# Tuning a nanobody against a DUF3168 domain-containing protein

The target is a DUF3168 domain-containing protein, possibly just one domain of it. The site is a set of beta strands bearing both hydrophobic and charged side chains, together with the loops around them. Every structure and binding effect here is computed by a structure prediction model, not measured.

Target sequence: MFELLLDIKNALLAAGAKSVELGIEEGISADDTPFIRIVPSMNEAGEFNREDLEFEVYIGTDIKDTLQETYQEHMDFVASIKNSLHLKQIGTGICYFQRAVFDKDVVKNFKVAMMSFALKDIS

Starting nanobody (VHH): EVQLVESGGGVVQPGRSLRLSCAASGFLLILNNMHWVRQAPGKGLEWIGNIRPFRDANYNPSLKSLVTISRDDSTNTLYLQMNSLRAEDTAIYYCARDKNPGRRNSPNLDYFDYWGKGTLVTVSS

Modelled complex:
């Protein structure tokens, strides 16, 4: 299971982020932008689904001089991440983009979003 | 430094509503899995609910109709709205951070890495 997470991380290295990491570090800030952080879904006991891996990709991009530039950079980054994972084979599985959720309450220092994916048929 | 500070507790009459606040510093609420928990006098800890990044809140089924968890990202503040308060809702209320933002719920409270000091709510006529 950890190897699949590393494969997902590796698939995202070309997406143009300053860093791609598993998990979200405590002090993440605008200095880390553009960033990608990968968080797998697990049950309350910390266990993964053995047939499919659901995961979220949390992203952050800079606030630019204008709102238009801010959204353009943010949406281009989302598209790059989707293109890096959607319908790609990772291990034995195929990854599917599910949805993106954009925060309406802008974090003061950077633009943040969550992208949801499923890696299917991993067993 | 991570800090969680609850406020808004006090003495309220039965049937009234109350909103508790949890001010977070040292991390961003929008990127973390946050929980509300309470402890009534002489009782164990009771999980109220959580809110994960970019997700709707999940609630203890026994409390679902009485509480609402929300978040204001501009002030980095977590809220617990409680309605139709009863004497049995008298408790110390805590906000806490789950160290795993991907955990869907957490009846095992050992998974929390930071707790606030709590705020006391007393429901008394």
């Amino acid at each position: 299971m950890f190897e699949l997470l590393l494969d997902i991380k590796n698939a995202l290295l070309a997406a143009g982020a300053k860093s791609v990491e598993l998990g979200i570090e405590e002090g993440i800030s605008a200095d880390d932008t553009p960033f990608i952080r990968i968080v797998p879904s697990m049950n309350e006991a910390g266990e993964f689904n053995r047939e499919d891996l659901e995961f979220e990709v949390y992203i952050g991009t800079d606030i630019k001089d204008t709102l238009q530039e801010t959204y353009q950079e943010h949406m281009d980054f989302v598209a790059s991440i989707k293109n890096s994972l959607h319908l790609k084979q990772i291990g034995t599985g195929i990854c599917y983009f599910q949805r993106a959720v954009f925060d309406k309450d802008v974090v003061k220092n950077f633009k943040v979003a969550m992208m949801s994916f499923a890696l299917k048929d991993i067993s | 430094e991570v800090q969680l500070v609850e406020s808004g507790g006090g003495v309220v009459q039965p049937g009234r509503s109350l909103r508790l606040s949890c001010a977070a510093s040292g991390f961003l609420l929008i990127l973390n899995n946050m929980h509300w928990v309470r402890q009534a006098p002489g009782k164990g800890l009771e999980w109220i609910g959580n809110i994960r990044p970019f997700r709707d809140a999940n609630y203890n089924p026994s409390l679902k109709s009485l509480v609402t968890i929300s978040r204001d990202d501009s002030t980095n503040t977590l809220y617990l709205q409680m309605n139709s308060l009863r004497a049995e809702d008298t408790a110390i209320y805590y906000c806490a951070r789950d160290k795993n933002p991907g955990r869907r719920n957490s009846p095992n409270l050992d998974y929390f890495d930071y707790w606030g000091k709590g705020t006391l709510v007393t429901v008394s006529s």

Numbering runs sequentially along each chain, not by an antibody scheme. Target residues are always labelled as such, and all others belong to the nanobody. Each trial is compared with the parent sequence, meaning the best design so far.

## CDR3 and the loop around target Met42

Trial 1 makes S106G in CDR3, where the serine has no stable contact with the target. The variant outperforms the starting sequence in silico and becomes the parent. Gly106 only grazes target Glu44, so the benefit may come from backbone freedom more than from contact.

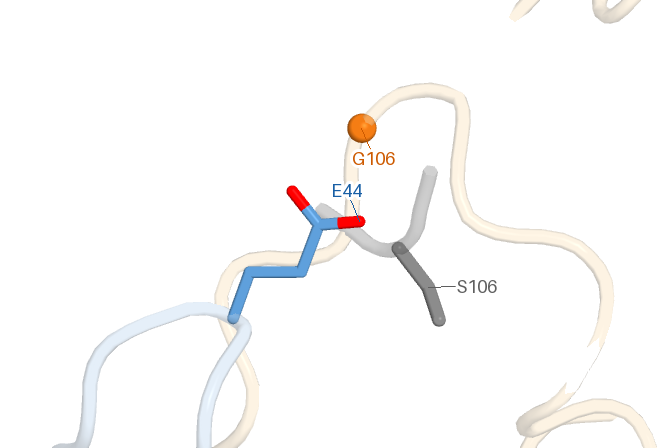
S106G beside target Glu44, with the old side chain in gray, the new one in orange and target residues in blue. Here and below, any dashes link polar atoms that lie close in one sampled model; the text counts only contacts that most of the models share.

Trial 2, G102A, changes a CDR3 glycine whose backbone hydrogen-bonds to that of target Met42. It underperforms in silico, and the model cannot place the nanobody reliably. Such a close backbone approach probably leaves little room for even a methyl group.

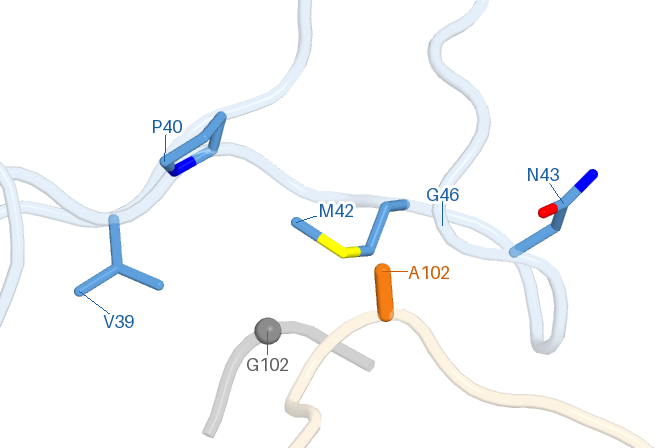
G102A laid onto the parent's pose, near target Pro40, Met42 and Asn43.

## The strand face and its neighboring loops

Trial 3 combines P53W/F54I/G102V. In CDR2, Pro53 rests on target Tyr58, while Phe54 covers a target patch including Tyr58, Val101 and Met114. Gly102 supplies its backbone bond. In silico, the combination underperforms badly, with no dependable binding pose. Crowding at 53 or 102 and lost packing at 54 are all plausible causes.

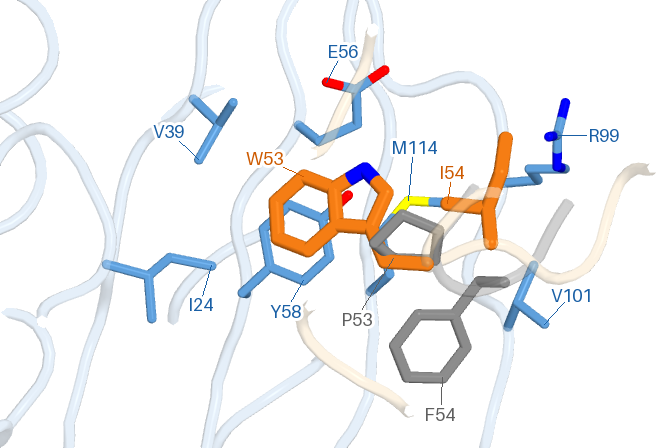
F54I and P53W laid onto the parent's pose, with target Tyr58, Val101 and Met114.

In trial 4, I30N/R103P replaces a CDR1 isoleucine touching target Val112 and a CDR3 arginine lying against target Met42 and Glu44. The pair underperforms by a wide margin in silico, and its placement is uncertain. Asparagine may suit the hydrophobic contact poorly, or proline may distort CDR3.

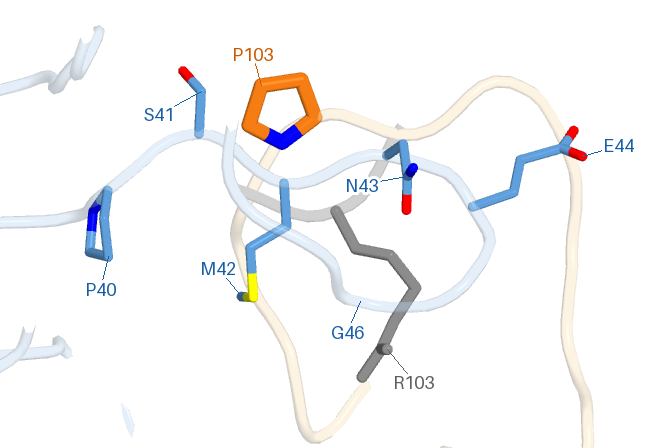
R103P near target Met42, Asn43 and Glu44.

Trial 5, R97N/R103K, changes that same arginine along with Arg97, a CDR3 residue salt-bridged to target Glu26. This underperforms the parent sequence in silico. Asn97 finds no lasting partner, and Lys103 instead touches target Ser41 and pairs with target Glu56. Meanwhile, Arg52 loses its bridge to that glutamate and Gly102 loses its backbone bond, so the new ion pair probably fails to repay the losses.

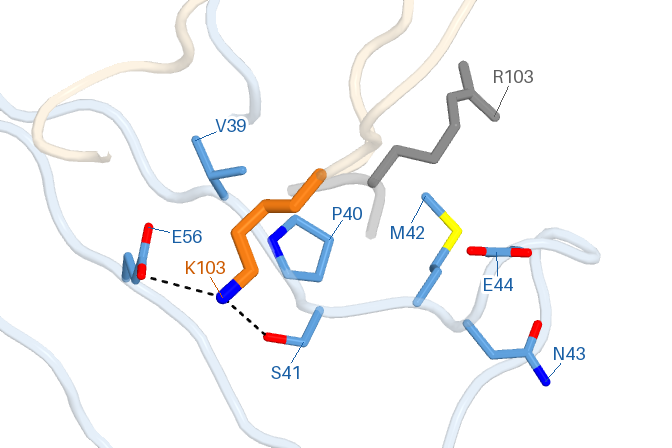
R103K among target Ser41, Met42, Glu44 and Glu56.

Arg52 and Arg55 in CDR2 both form salt bridges with target Glu56, and Arg55 also sits near target Arg99. Trial 6 changes them with R52D/R55K. The result heavily underperforms in silico and yields no convincing complex. Aspartate facing glutamate suggests repulsion, though the lysine's share is unknown.

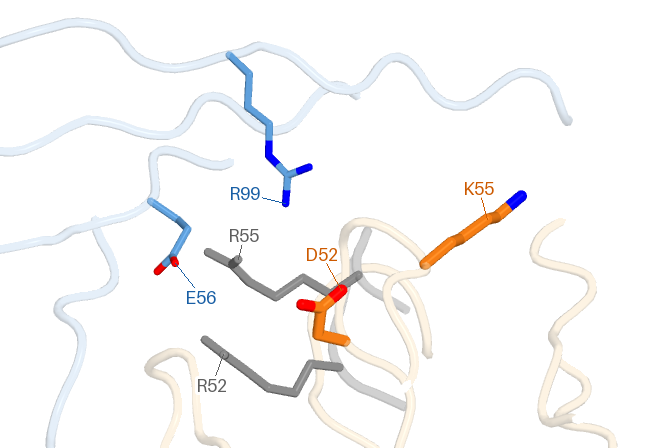
R52D and R55K with target Glu56 and Arg99.

Trial 7 makes P101V/G106H in CDR3, where Pro101 contacts target Val39 and Gly106 skims target Glu44. It underperforms in silico. Both replacements keep those contacts, but Asn100 and Gly102 lose theirs with target Met42, and Arg103 leaves target Glu44. The likely cause is a change in loop shape.

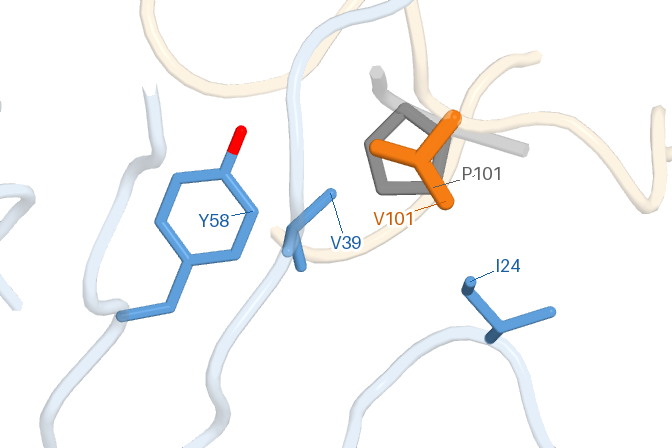
P101V with target Ile24, Val39 and Tyr58.

Trial 8 is the single mutation P53I, at the proline resting on target Tyr58. The variant underperforms severely in silico, leaving no trustworthy pose. Proline's compact ring probably fits against the tyrosine, or holds the CDR2 turn, in a way that isoleucine cannot.

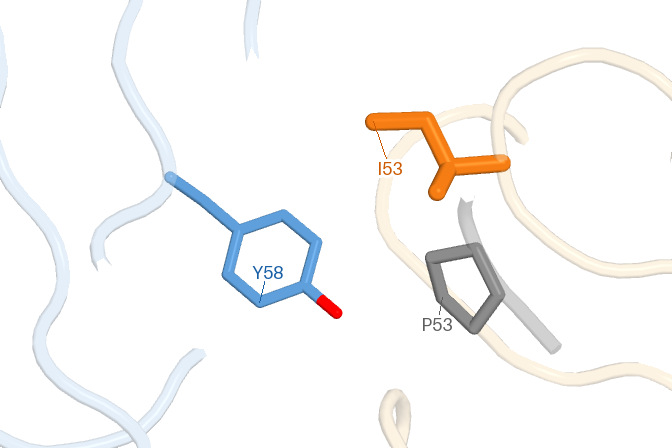
P53I beside target Tyr58.

Trial 9, Y111F, removes the hydroxyl from a CDR3 tyrosine that brushes target Glu44 and Ala45. In silico it roughly ties with the parent sequence, and it is not kept. Phe111 makes the same light contacts, suggesting that the hydroxyl matters little in this background.

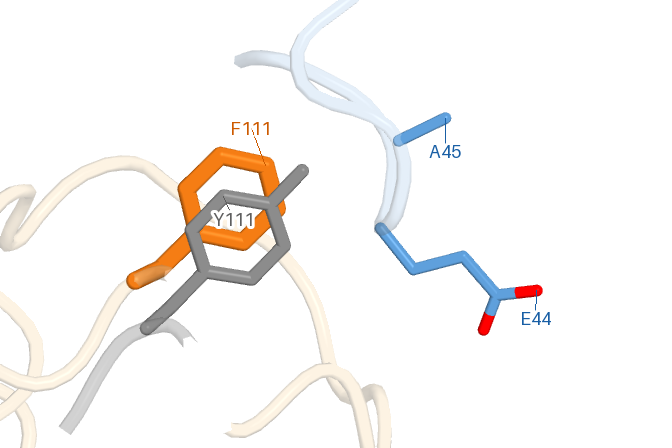
Y111F next to target Glu44 and Ala45.

With P53E/G102N, trial 10 puts polar side chains at the proline on target Tyr58 and the glycine bonded to target Met42. It strongly underperforms in silico, and the model settles on no reliable arrangement. Both positions have already resisted substitution individually, so either could be responsible.

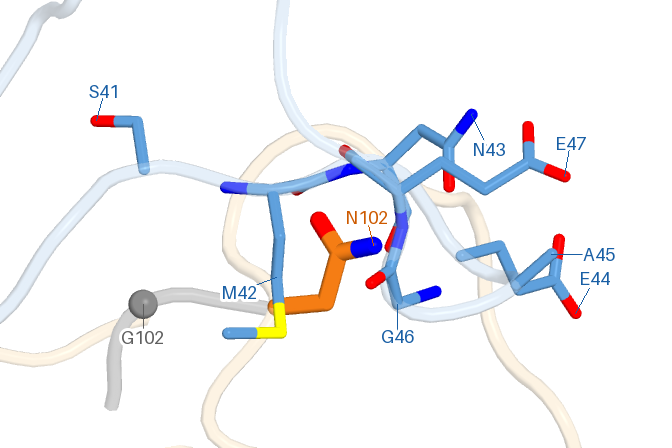
G102N laid onto the parent's pose, near target Ser41, Met42 and Asn43.

## The hydrophobic patch and the CDR3 backbone contacts

Trial 11 is L31F/F54L/N100F. Leu31 in CDR1 touches target Ile24 and Tyr58, Phe54 covers the patch around target Val101, and Asn100 in CDR3 lies against target Met42. The trio outperforms in silico, and all three mutations carry forward.

Phe31 keeps the leucine's partners and adds target Ile28, Phe35, Phe110 and Val112. Leu54 covers less ground, retaining target Val101, Asp103, Ala113 and Met114, while Phe100 offers target Met42 a nonpolar ring. Fuller hydrophobic packing is a reasonable explanation, but no single mutation can claim the gain.

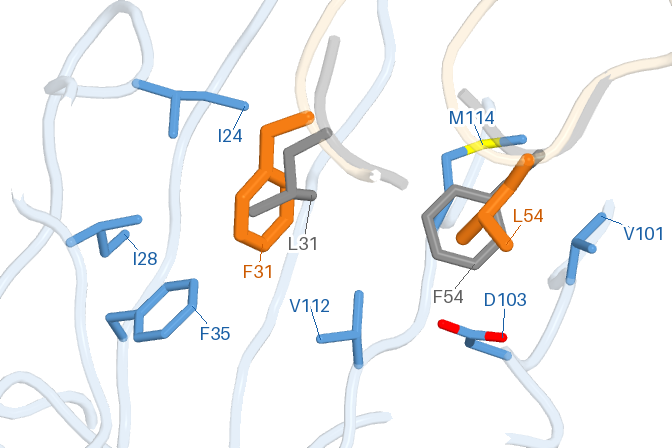
L31F and F54L with target Ile24, Ile28, Phe35, Val101 and Met114.

Trial 12 makes R104K/Y111F. In this parent, Arg104 in CDR3 shares a backbone hydrogen bond with target Met42 and touches target Asn43, while Tyr111 hydrogen-bonds to the backbone of target Ala45. The pair outperforms in silico and becomes the parent sequence. Lys104 preserves the arginine's contacts, and Phe111 settles against target Ala45 and Gly46. The earlier tie for Y111F might point to the lysine, but the background has changed, so the credit stays uncertain.

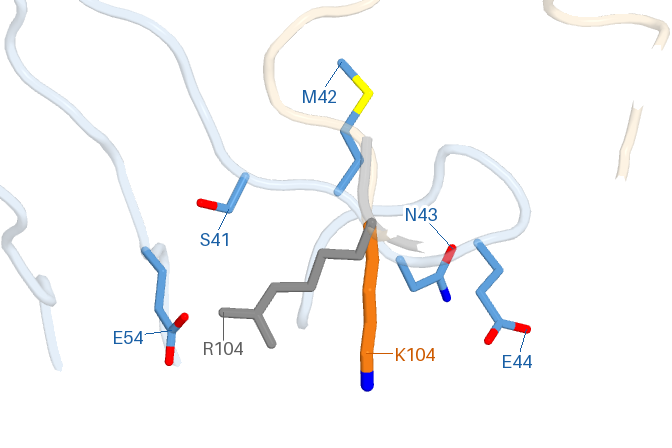
R104K near target Met42, Asn43 and Glu54.

In trial 13, F100N/G102W alters two contacts with target Met42: the packing of Phe100 and the backbone bond of Gly102. It underperforms drastically in silico, without a credible pose. Earlier parents tolerate Asn100, which makes the bulky tryptophan the likelier cause.

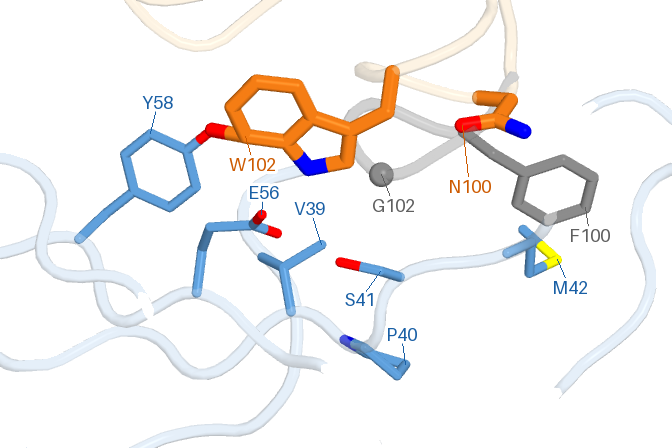
F100N and G102W with target Val39, Met42, Glu56 and Tyr58.

## Around target Glu56 and Glu44

Trial 14 makes R52N alone, at the arginine salt-bridged to target Glu56. By a large margin it underperforms in silico, and the nanobody's position becomes uncertain. Asparagine is shorter and neutral, so the position probably needs arginine's reach, its charge or both.

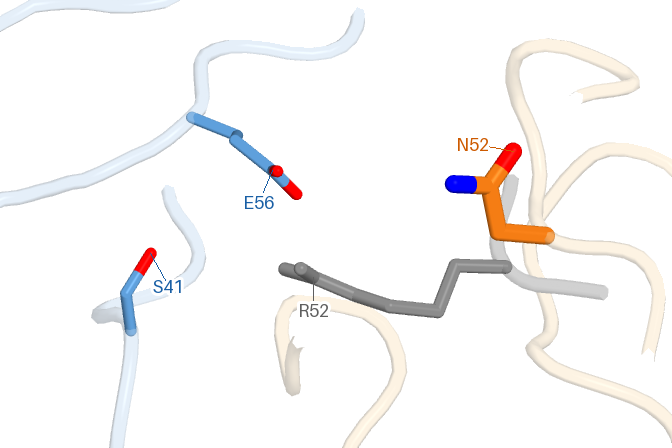
R52N with target Ser41 and Glu56.

Trial 15 combines F27Y/G102S/R103F. Phe27 in CDR1 grazes target Glu26, and Gly102 bonds to target Met42. Arg103 now lies along target Glu44 and Gly46, hydrogen-bonding to the glutamate's backbone. This variant underperforms sharply in silico.

Tyr27 leans on target Glu26, Ser102 hydrogen-bonds to target Glu56, and Phe103 meets target Met42. However, the Arg52 salt bridge, the Pro101 packing and both backbone bonds to target Met42 disappear, suggesting that CDR3 has slipped out of place.

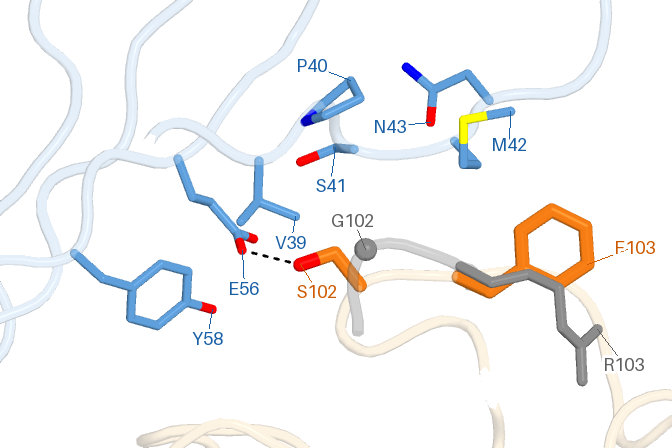
G102S and R103F near target Val39, Met42 and Glu56.

Trial 16, F100W/R103M, enlarges the ring on target Met42 and replaces the arginine bonded to target Glu44. In silico it greatly underperforms the parent sequence. Trp100 and Met103 still touch those respective partners, but position 103 loses its hydrogen bond and its contact with target Gly46. That may contribute, though the contacts hardly explain so large a drop.

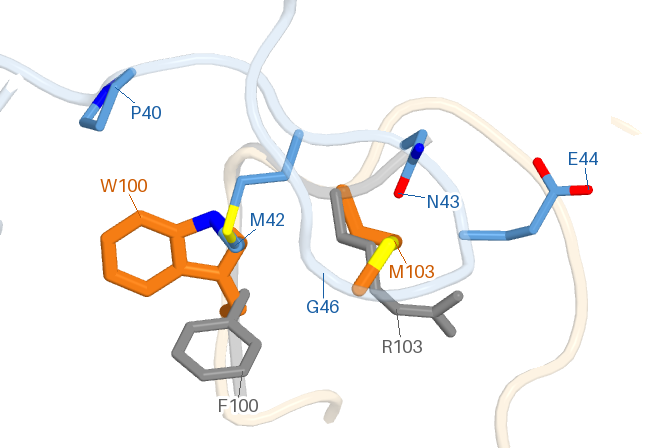
F100W and R103M with target Met42, Glu44 and Gly46.

Trial 17 changes three neighbors with R103K/K104Q/N105Y. Arg103 holds target Glu44 and Gly46, Lys104 holds target Met42 and Asn43, and Asn105 just reaches target Glu44. The set underperforms in silico. Lys103 and Tyr105 both rest on target Glu44, and Gln104 keeps the backbone bond to target Met42. The cost may lie in losing the Arg103 hydrogen bond and the packing against target Asn43 and Gly46.

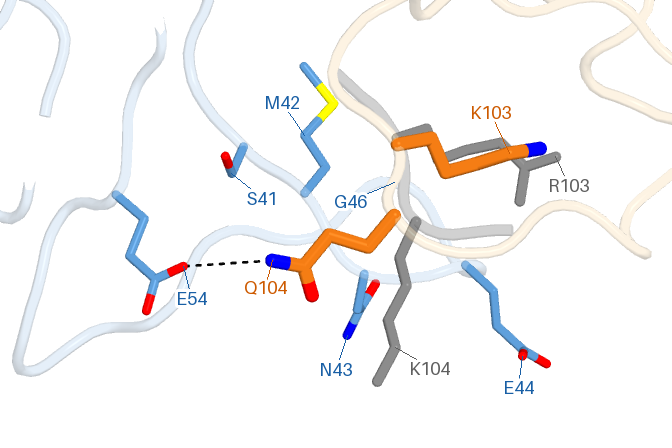
R103K and K104Q beside target Met42, Asn43, Glu44 and Glu54.

Trial 18 is I30V/R55Y. Ile30 now touches target Asp103, and Arg55 pairs with target Glu56 while sitting near the positive charge of target Arg99. The variant outperforms in silico, and both mutations are kept. Val30 contacts target Val107, and Leu28 gains a contact with target Phe110. Tyr55 hydrogen-bonds to target Glu56 and lies against target Arg99 and Met114. It plausibly keeps a polar link while relieving repulsion, although Val30 may contribute too.

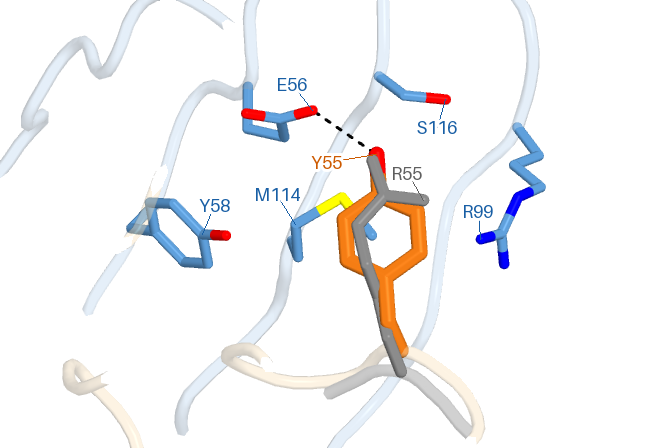
R55Y among target Glu56, Arg99 and Met114.

## The whole interface

The best design carries I30V/L31F/F54L/R55Y/N100F/R104K/S106G/Y111F. It far outperforms the starting nanobody in silico, and its interface is predicted with confidence.

Final sequence: EVQLVESGGGVVQPGRSLRLSCAASGFLLVFNNMHWVRQAPGKGLEWIGNIRPLYDANYNPSLKSLVTISRDDSTNTLYLQMNSLRAEDTAIYYCARDKFPGRKNGPNLDFFDYWGKGTLVTVSS

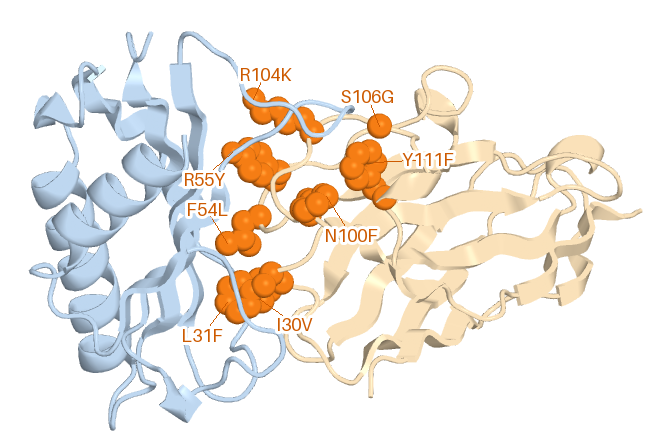
The final complex, with the target in pale blue, the nanobody in pale orange and side chains that differ from the start as orange spheres.

On the strand face, the predictions favor a long cation, Arg52, for target Glu56 and a compact Pro53 against target Tyr58. Single mutations support both choices. Around them, with support only from combined mutations, they favor aromatic Phe31 in the hydrophobic patch, aliphatic Val30 and Leu54, and neutral Tyr55 where opposite target charges meet.

Along the target's Met42 loop, the favored CDR3 makes backbone hydrogen bonds through Gly102 and Lys104, and the lysine also pairs with target Glu54. Phe100, Pro101 and Phe111 add nonpolar packing, while Gly106 probably helps the loop turn. Arg103 at target Glu44 and Arg97 at target Glu26 look worth keeping, though neither is tested alone.

The predictions argue against adding a side chain at 102, enlarging Pro53, or putting a short neutral or acidic residue at 52. They also disfavor new contacts that come at the expense of backbone pairing with target Met42.